The surface this binder covers, on a bacterial CRISPR-associated protein, is a largely helical patch of phenylalanine, valine and leucine side chains, with aspartates along its edges. A 63-residue minibinder lays its second and third helices across it.

Target sequence: MNLDWLEGFADPYLKTPFGQGVFLGGIILGMVAKYQVNNDDDIDSAPMFKQIMFGKMQRRDLLRHLSRVPELLRAYDIPYNFYVQQLARKAGDLLLQGSGEMGVDGNFVFSVAFLNASEYFWRIFGRPEEEKLEDEERGE

Starting binder: MSIKELEEKAEKKLEKIKPSPRFYNLMELMMKSSAKNPKKKKAALEIILKFLELLEEEKEEEE

Predicted starting complex, target first:
């Protein structure tokens, strides 16, 4: 699991543990949304997308969504589930290290991660050849 | 609302609000993921408009 590139991001929010936790939360929930739809064109139809209050999410809302990830991984038969759960544990630890707040900045960082989730997820874990072929079929 | 209408609305708000270079950088990152997917692009623009509306409200409250 490679997280070193987060510090290379130009955004100061990602230089704090809480900010990194928010960004990882976005990646995790974005992966869930990706597999809740059969067609990437329908991302706004994903239950996860509909449940997120983009712009207005608080720390407790993010933690609540993350707590449901193991159930969602099983319900939607999401692949790479132990990677996603490993990342979710890391995100939870980072979010609990401080008294940070999401605010507009945290919500924006979350949204960037959510919409780029597949790209960032594989930057963390390394993309296997099988997934590379699948992404090409989806037009990613 | 169409993507073109969303883009026009966002452009007007950007010119009025003139947010920080940091906001523009984050916005570009968000749009990058959606460049090839029209529905994903629409979702990203809708989210961007929500953030622009929040920034606009903050400026009005300070005045």
């Amino acid at each position: 699991m490679n997280l070193d590139w987060l510090e290379g991001f130009a955004d100061p929010y990602l230089k704090t543990p809480f900010g990194q936790g928010v960004f990882l939360g976005g990646i995790i929930l974005g992966m869930v949304a990706k597999y809740q739809v059969n067609n990437d064109d329908d991302i706004d139809s994903a239950p996860m997308f509909k449940q997120i209050m983009f712009g207005k999410m608080q720390r407790r809302d993010l933690l609540r969504h993350l707590s449901r990830v193991p159930e969602l991984l099983r319900a939607y038969d999401i692949p790479y589930n132990f990677y996603v759960q490993q990342l979710a544990r890391k995100a939870g630890d980072l979010l609990l290290q401080g008294s940070g707040e999401m605010g507009v900045d945290g919500n924006f960082v979350f949204s960037v991660a959510f919409l780029n989730a597949s790209e960032y997820f594989w930057r963390i874990f390394g993309r296997p050849e099988e997934e590379k072929l699948e992404d090409e079929e989806r037009g990613e | 609302m169409s993507i073109k209408e969303l883009e026009e609305k966002a452009e007007k708000k950007l010119e009025k609000i003139k947010p920080s270079p940091r906001f523009y950088n984050l916005m570009e990152l968000m749009m990058k993921s959606s460049a090839k997917n029209p529905k994903k692009k629409k979702a990203a623009l809708e989210i961007i408009l929500k953030f622009l509306e929040l920034l606009e409200e903050e400026k009005e409250e300070e005045e």

At the start, binder helix 2 covers target Phe108, Val112 and Leu115, while helix 3 reaches target Phe49, Phe54 and Gly55. Each mutant is made from the best design so far and compared with it, and only improvements carry forward. All structures and binding effects here are computed, and none has been checked by experiment.

## Mutant 1

Q: What does Leu29Met/Phe51Met do, with one swap in each contacting helix?

A: Predicted binding is reduced. Binder Leu29 originally rests on target Phe9 and Val112, and binder Phe51 on target Gly55, Val104, Asn107, Phe108 and Ser111. The mutant cannot be placed reliably, so the contacts of its flexible methionines are unknown.

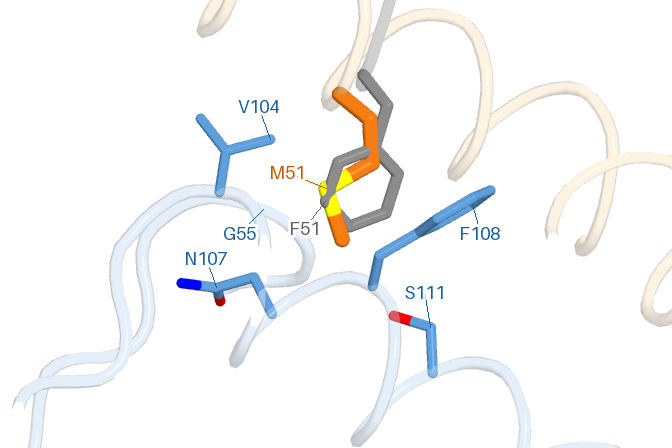
Phe51Met, with the old side chain in gray, the new in orange, and target Gly55, Val104, Asn107, Phe108 and Ser111 in blue. The close-ups each come from a single predicted structure, whose polar contacts are dashed; the discussion ignores those that don't recur across predictions.

## Mutant 2

Q: How does Leu29Val/Ile47Met fare?

A: It underperforms in silico. The shorter valine keeps target Phe9 but loses Val112 and a backbone hydrogen bond to Asn116. In helix 3, methionine adds target Ser111 and Leu115 to the isoleucine's partners, Phe49 and Phe54. The losses may outweigh that extra reach, though neither swap is tested alone.

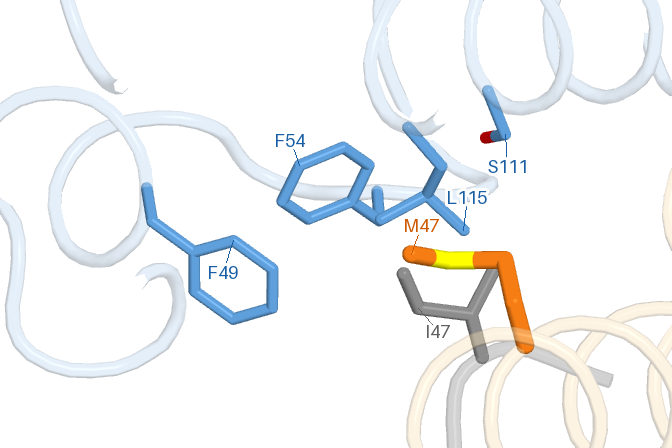
Ile47Met beside target Phe49, Phe54, Ser111 and Leu115.

## Mutant 3

Q: What happens when Leu26Phe puts a ring on helix 2?

A: The mutant is more likely to bind, by the model, and becomes the best design so far. Phenylalanine keeps the leucine's contacts with target Phe108 and Val112 and adds Ser111. In this pose, the broader side chain may cover the patch more fully.

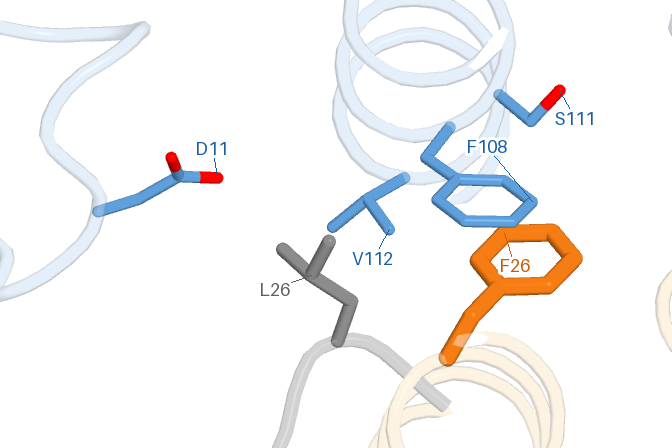
Leu26Phe with target Asp11, Phe108, Ser111 and Val112.

## Mutant 4

Q: What about Phe23Pro, one turn earlier?

A: Predicted binding is sharply reduced, and no trustworthy pose emerges. Binder Phe23 lies against target Phe108. Proline removes that aromatic ring and constrains the backbone, and either change could be responsible.

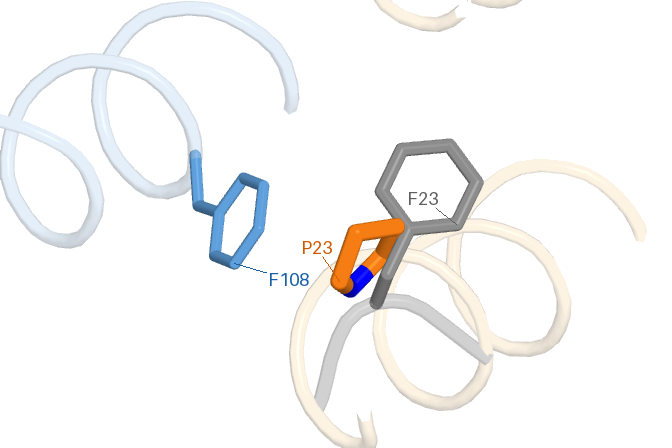
Phe23Pro laid onto the earlier design's pose, beside target Phe108.

## Mutant 5

Q: How does helix 3 respond to Phe51Asn/Glu57Lys?

A: This mutant outperforms by a wide margin in silico, and both swaps carry forward. Binder Asn51 gives up the ring's contacts with target Phe54, Gly55 and Asn107, but hydrogen-bonds to target Ser111 and the backbone of Phe108. The pose shifts, bringing binder Phe23 onto target Val104, and binder Phe26 onto target Asp11 and Val109. Position 57 has no lasting contact before or after, so the asparagine seems the likelier cause, though it is not isolated.

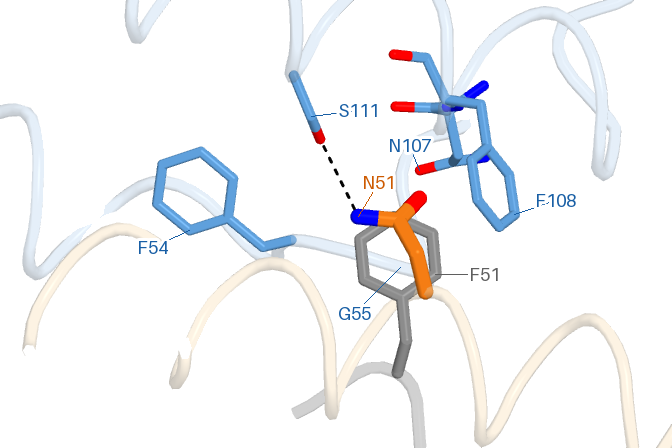
Phe51Asn among target Phe54, Gly55, Asn107, Phe108 and Ser111.

## Mutant 6

Q: What does Leu54Glu do, further along helix 3?

A: The mutant is less likely to bind, by the model. Leucine touches target Gly55, Val104 and Asn107, whereas glutamate touches Gly55 and Lys56. No salt bridge to that lysine appears, so the new charge may be poorly compensated here.

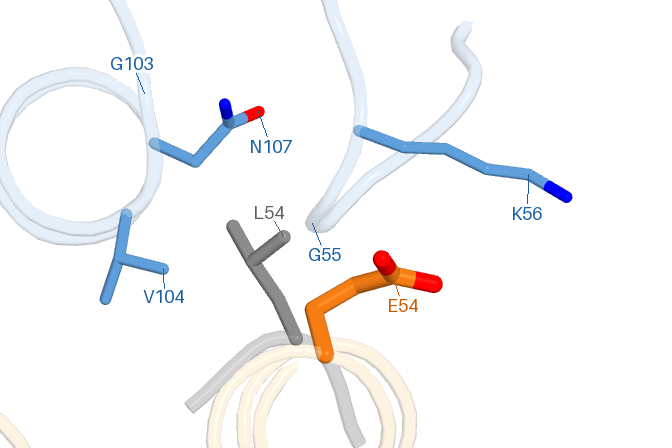
Leu54Glu near target Gly55, Lys56, Val104 and Asn107.

## Mutant 7

Q: Does the hydroxyl added by Phe23Tyr matter?

A: Predicted binding is essentially unchanged, so phenylalanine stays. Tyrosine holds the same contacts with target Val104 and Phe108 and adds a hydrogen bond to Asp105. That bond may merely replace ones both partners would make with water.

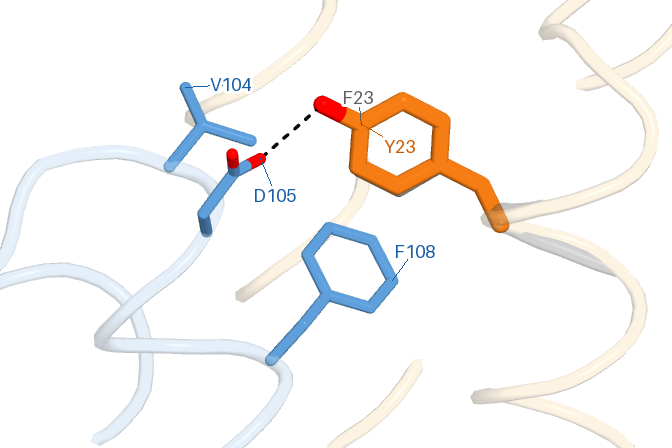
Phe23Tyr with target Val104, Asp105 and Phe108.

## Mutant 8

Q: What comes of shortening a helix 3 side chain with Leu52Val?

A: It performs about the same in silico. Both side chains only graze target Phe108, so this position seems to offer little direct grip.

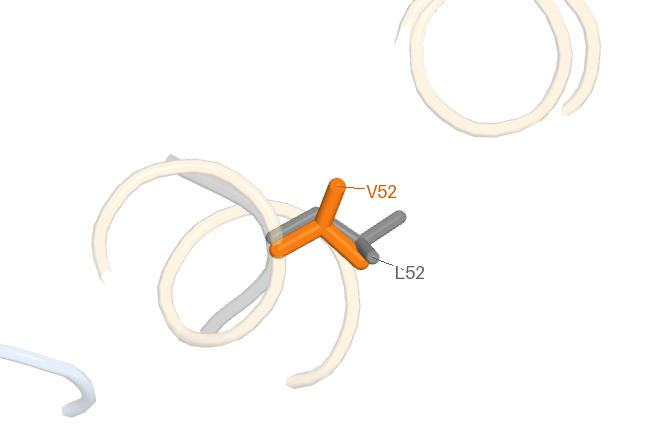
Leu52Val, with no target residue close enough to draw.

## Mutant 9

Q: How does Arg22Glu/Glu58Met fare?

A: Predicted binding is greatly reduced. In helix 2, Arg22 forms salt bridges with target Asp11 and Asp105. Glutamate loses both and sets a negative charge against target Asp11. Binder position 58 touches target Val104 either way, making the charge reversal the more plausible cause.

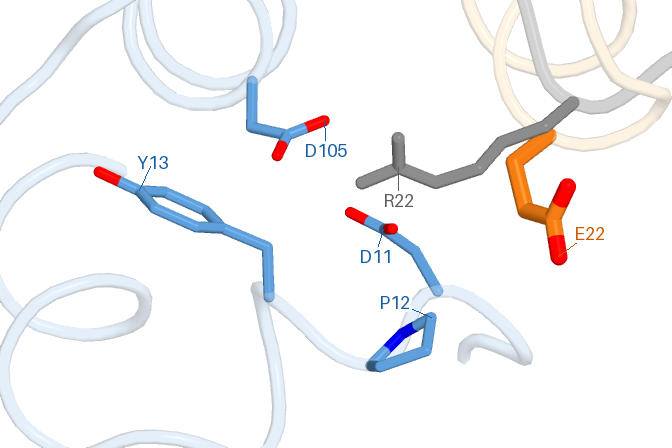
Arg22Glu beside target Asp11, Pro12, Tyr13 and Asp105.

## Mutant 10

Q: What if Phe26Leu/Ser33Gly trims helix 2?

A: The mutant is about as likely to bind, by the model. Leucine loses target Val109 but keeps Asp11, Phe108 and Val112, while position 33 only skims the target with either residue. The ring's earlier advantage may have depended on the earlier pose.

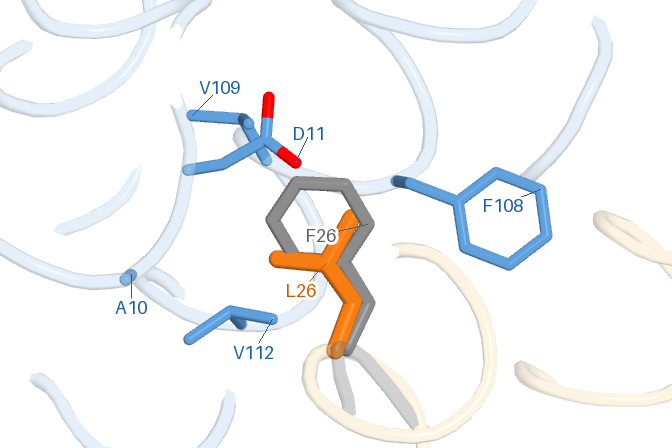
Phe26Leu with target Ala10, Asp11, Phe108, Val109 and Val112.

## Mutant 11

Q: And the pairing Phe26Leu/Leu54Glu?

A: Predicted binding is about unchanged. Binder Leu26 again loses target Val109, and binder Glu54 again trades target Val104 and Asn107 for Lys56. The contacts do not explain why Leu54Glu is a setback alone but tolerated here.

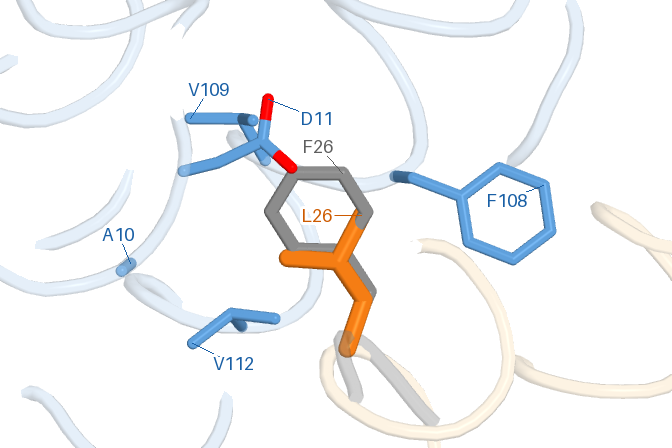
Phe26Leu beside target Ala10, Asp11, Phe108, Val109 and Val112.

## Mutant 12

Q: What happens with Leu52Glu?

A: It underperforms badly in silico. Glutamate loses the leucine's faint touch on target Phe108. Over in helix 2, binder Phe23 leaves target Val104, and binder Phe26 leaves target Asp11 and Val109. Since valine is tolerated, a nonpolar residue here may help hold the binder's own helices in position.

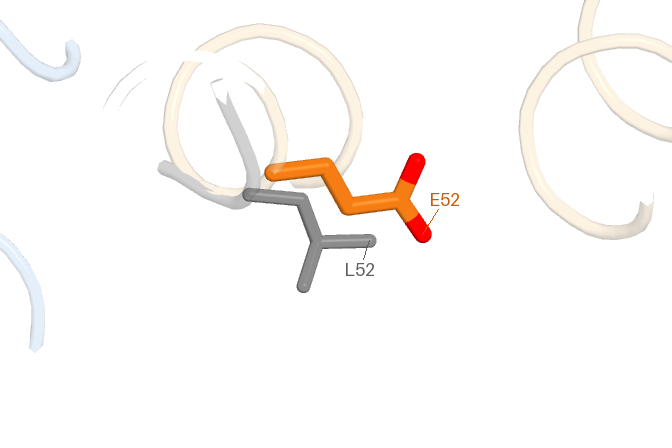
Leu52Glu, with no target residue near enough to show.

## Mutant 13

Q: What does Ser33Gly do alone?

A: Predicted binding holds steady. Serine only brushes target Leu115 and Asn116, and glycine hydrogen-bonds to that asparagine through its backbone. The serine hydroxyl appears dispensable.

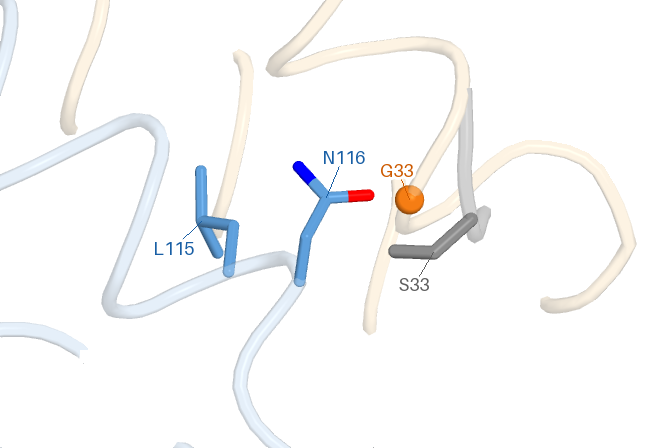
Ser33Gly next to target Leu115 and Asn116.

## Mutant 14

Q: How does Leu54Gln compare?

A: It roughly ties in silico. Like glutamate, glutamine touches target Gly55 and Lys56 and gives up Val104 and Asn107. This suggests that charge, more than lost packing, lies behind the result for Leu54Glu alone.

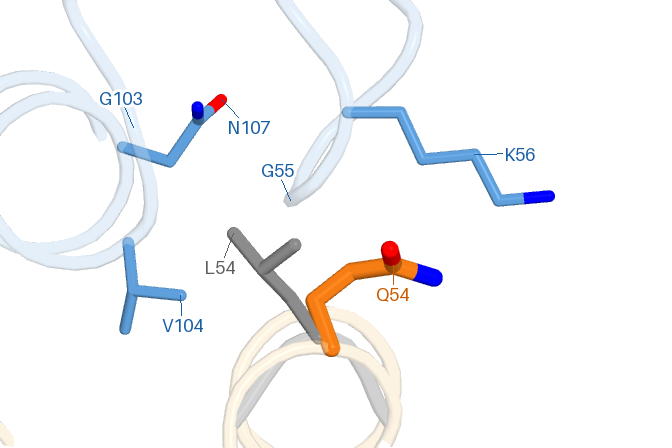
Leu54Gln near target Gly55, Lys56, Val104 and Asn107.

## Mutant 15

Q: What is the effect of Leu29Met/Ser33Gly?

A: By the model, binding is about equally likely. Methionine reproduces the leucine's packing against target Phe9 and Val112, and both new residues make backbone hydrogen bonds to target Asn116. That casts suspicion on Phe51Met in the first mutant, although the surrounding design differs.

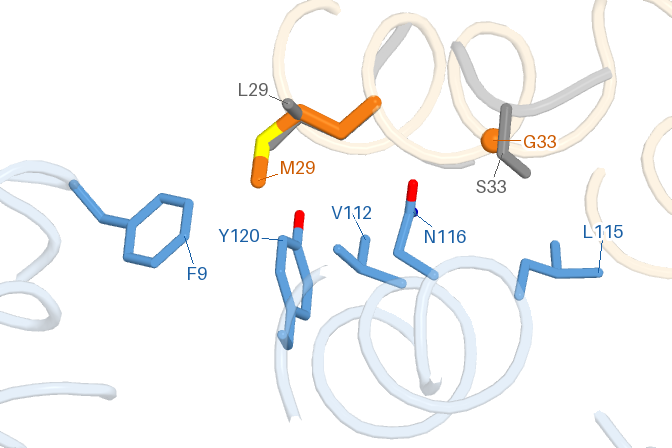
Leu29Met/Ser33Gly with target Phe9, Val112, Leu115, Asn116 and Tyr120.

## Mutant 16

Q: Where does Ser33Leu/Lys50Glu lead?

A: The mutant is far less likely to bind, by the model. Leucine settles against target Asn116, while glutamate, in helix 3, keeps the lysine's contact with target Phe54 and hydrogen-bonds to its backbone. But the pose shifts, pulling binder Phe23 off target Val104, and binder Phe26 off target Asp11 and Val109. That movement may cost more than the local gains, and either swap could drive it.

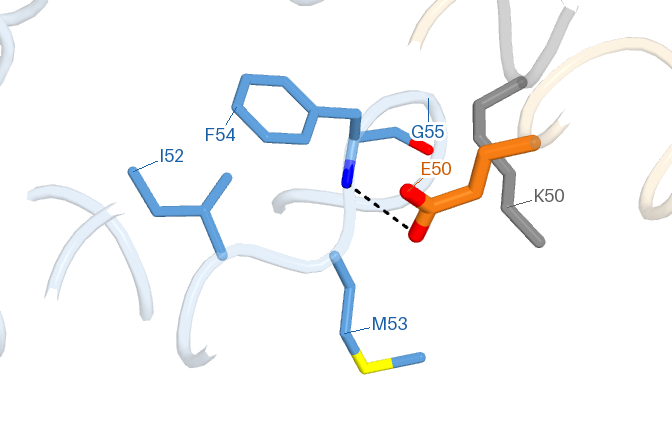
Lys50Glu alongside target Ile52, Met53, Phe54 and Gly55.

## Mutant 17

Q: What about the neighboring swaps Arg22Ala/Phe23Trp?

A: Predicted binding is strongly reduced. Alanine loses the salt bridges to target Asp11 and Asp105, and tryptophan keeps target Phe108 but loses Val104. Both mutants lacking Arg22 fare poorly, which points to the arginine, though the bulky tryptophan may contribute.

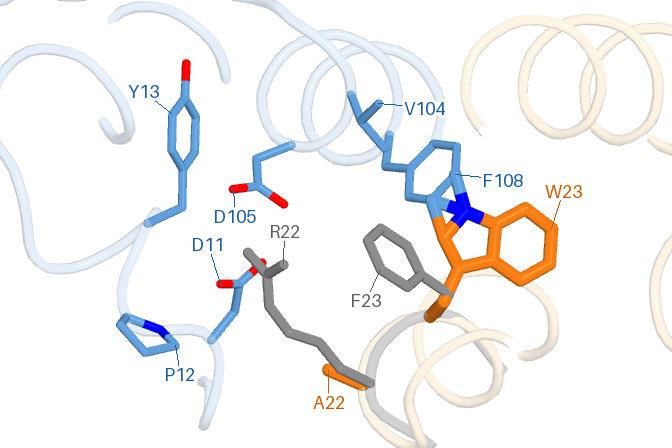
Arg22Ala/Phe23Trp with target Asp11, Val104, Asp105 and Phe108.

## Mutant 18

Q: How does Leu54Phe fare?

A: It underperforms severely in silico. The ring touches target Gly55 and Lys56 and loses Val104 and Asn107, just as the tolerated glutamine does. However, helix 2 also loses contacts with target Phe9, Val104 and Val109, suggesting that rigid bulk here disturbs the wider fit.

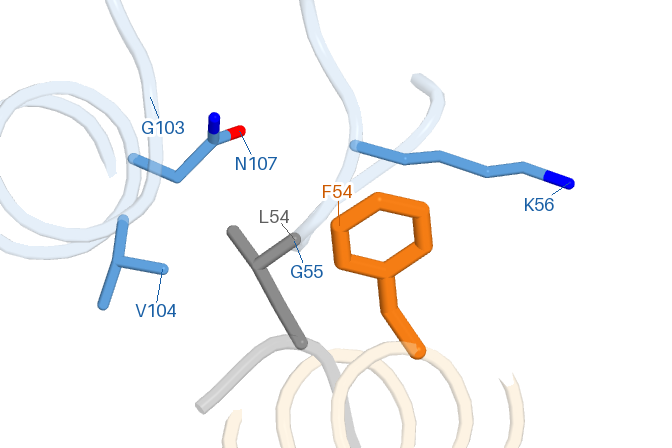
Leu54Phe near target Gly55, Lys56, Val104 and Asn107.

## What the target favors

The best design overall is mutant 5, which carries Leu26Phe/Phe51Asn/Glu57Lys. Its predicted binding is much improved over the start, and its interface is modeled with confidence.

Final binder: MSIKELEEKAEKKLEKIKPSPRFYNFMELMMKSSAKNPKKKKAALEIILKNLELLEKEKEEEE

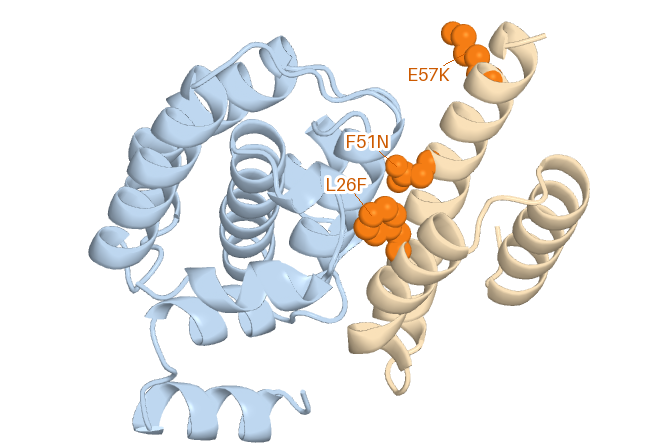
The final complex, with the target pale blue, the binder pale orange and the side chains changed from the start as orange spheres.

The predictions favor a nonpolar face on helix 2, where binder Phe23, Phe26, Leu29 and Met30 cover the patch around target Phe108 and Val112. Tyrosine also serves at binder position 23, as do leucine at 26 and methionine at 29 in the final design. Beside them, binder Arg22 supplies a positive charge for target Asp11 and Asp105.

On helix 3, the favored design sets Ile47 against target Phe49, Phe54 and Leu115, and uses the small, polar Asn51 to hydrogen-bond with target Ser111 and the Phe108 backbone. Leucine or valine suits binder position 52, and leucine or glutamine suits 54.

In the binder, the predictions argue against proline at 23, glutamate at 52 and phenylalanine at 54. With less certainty, they also disfavor glutamate at 54, removing Arg22, and swaps that shift helix 2 from its seat on the nonpolar patch.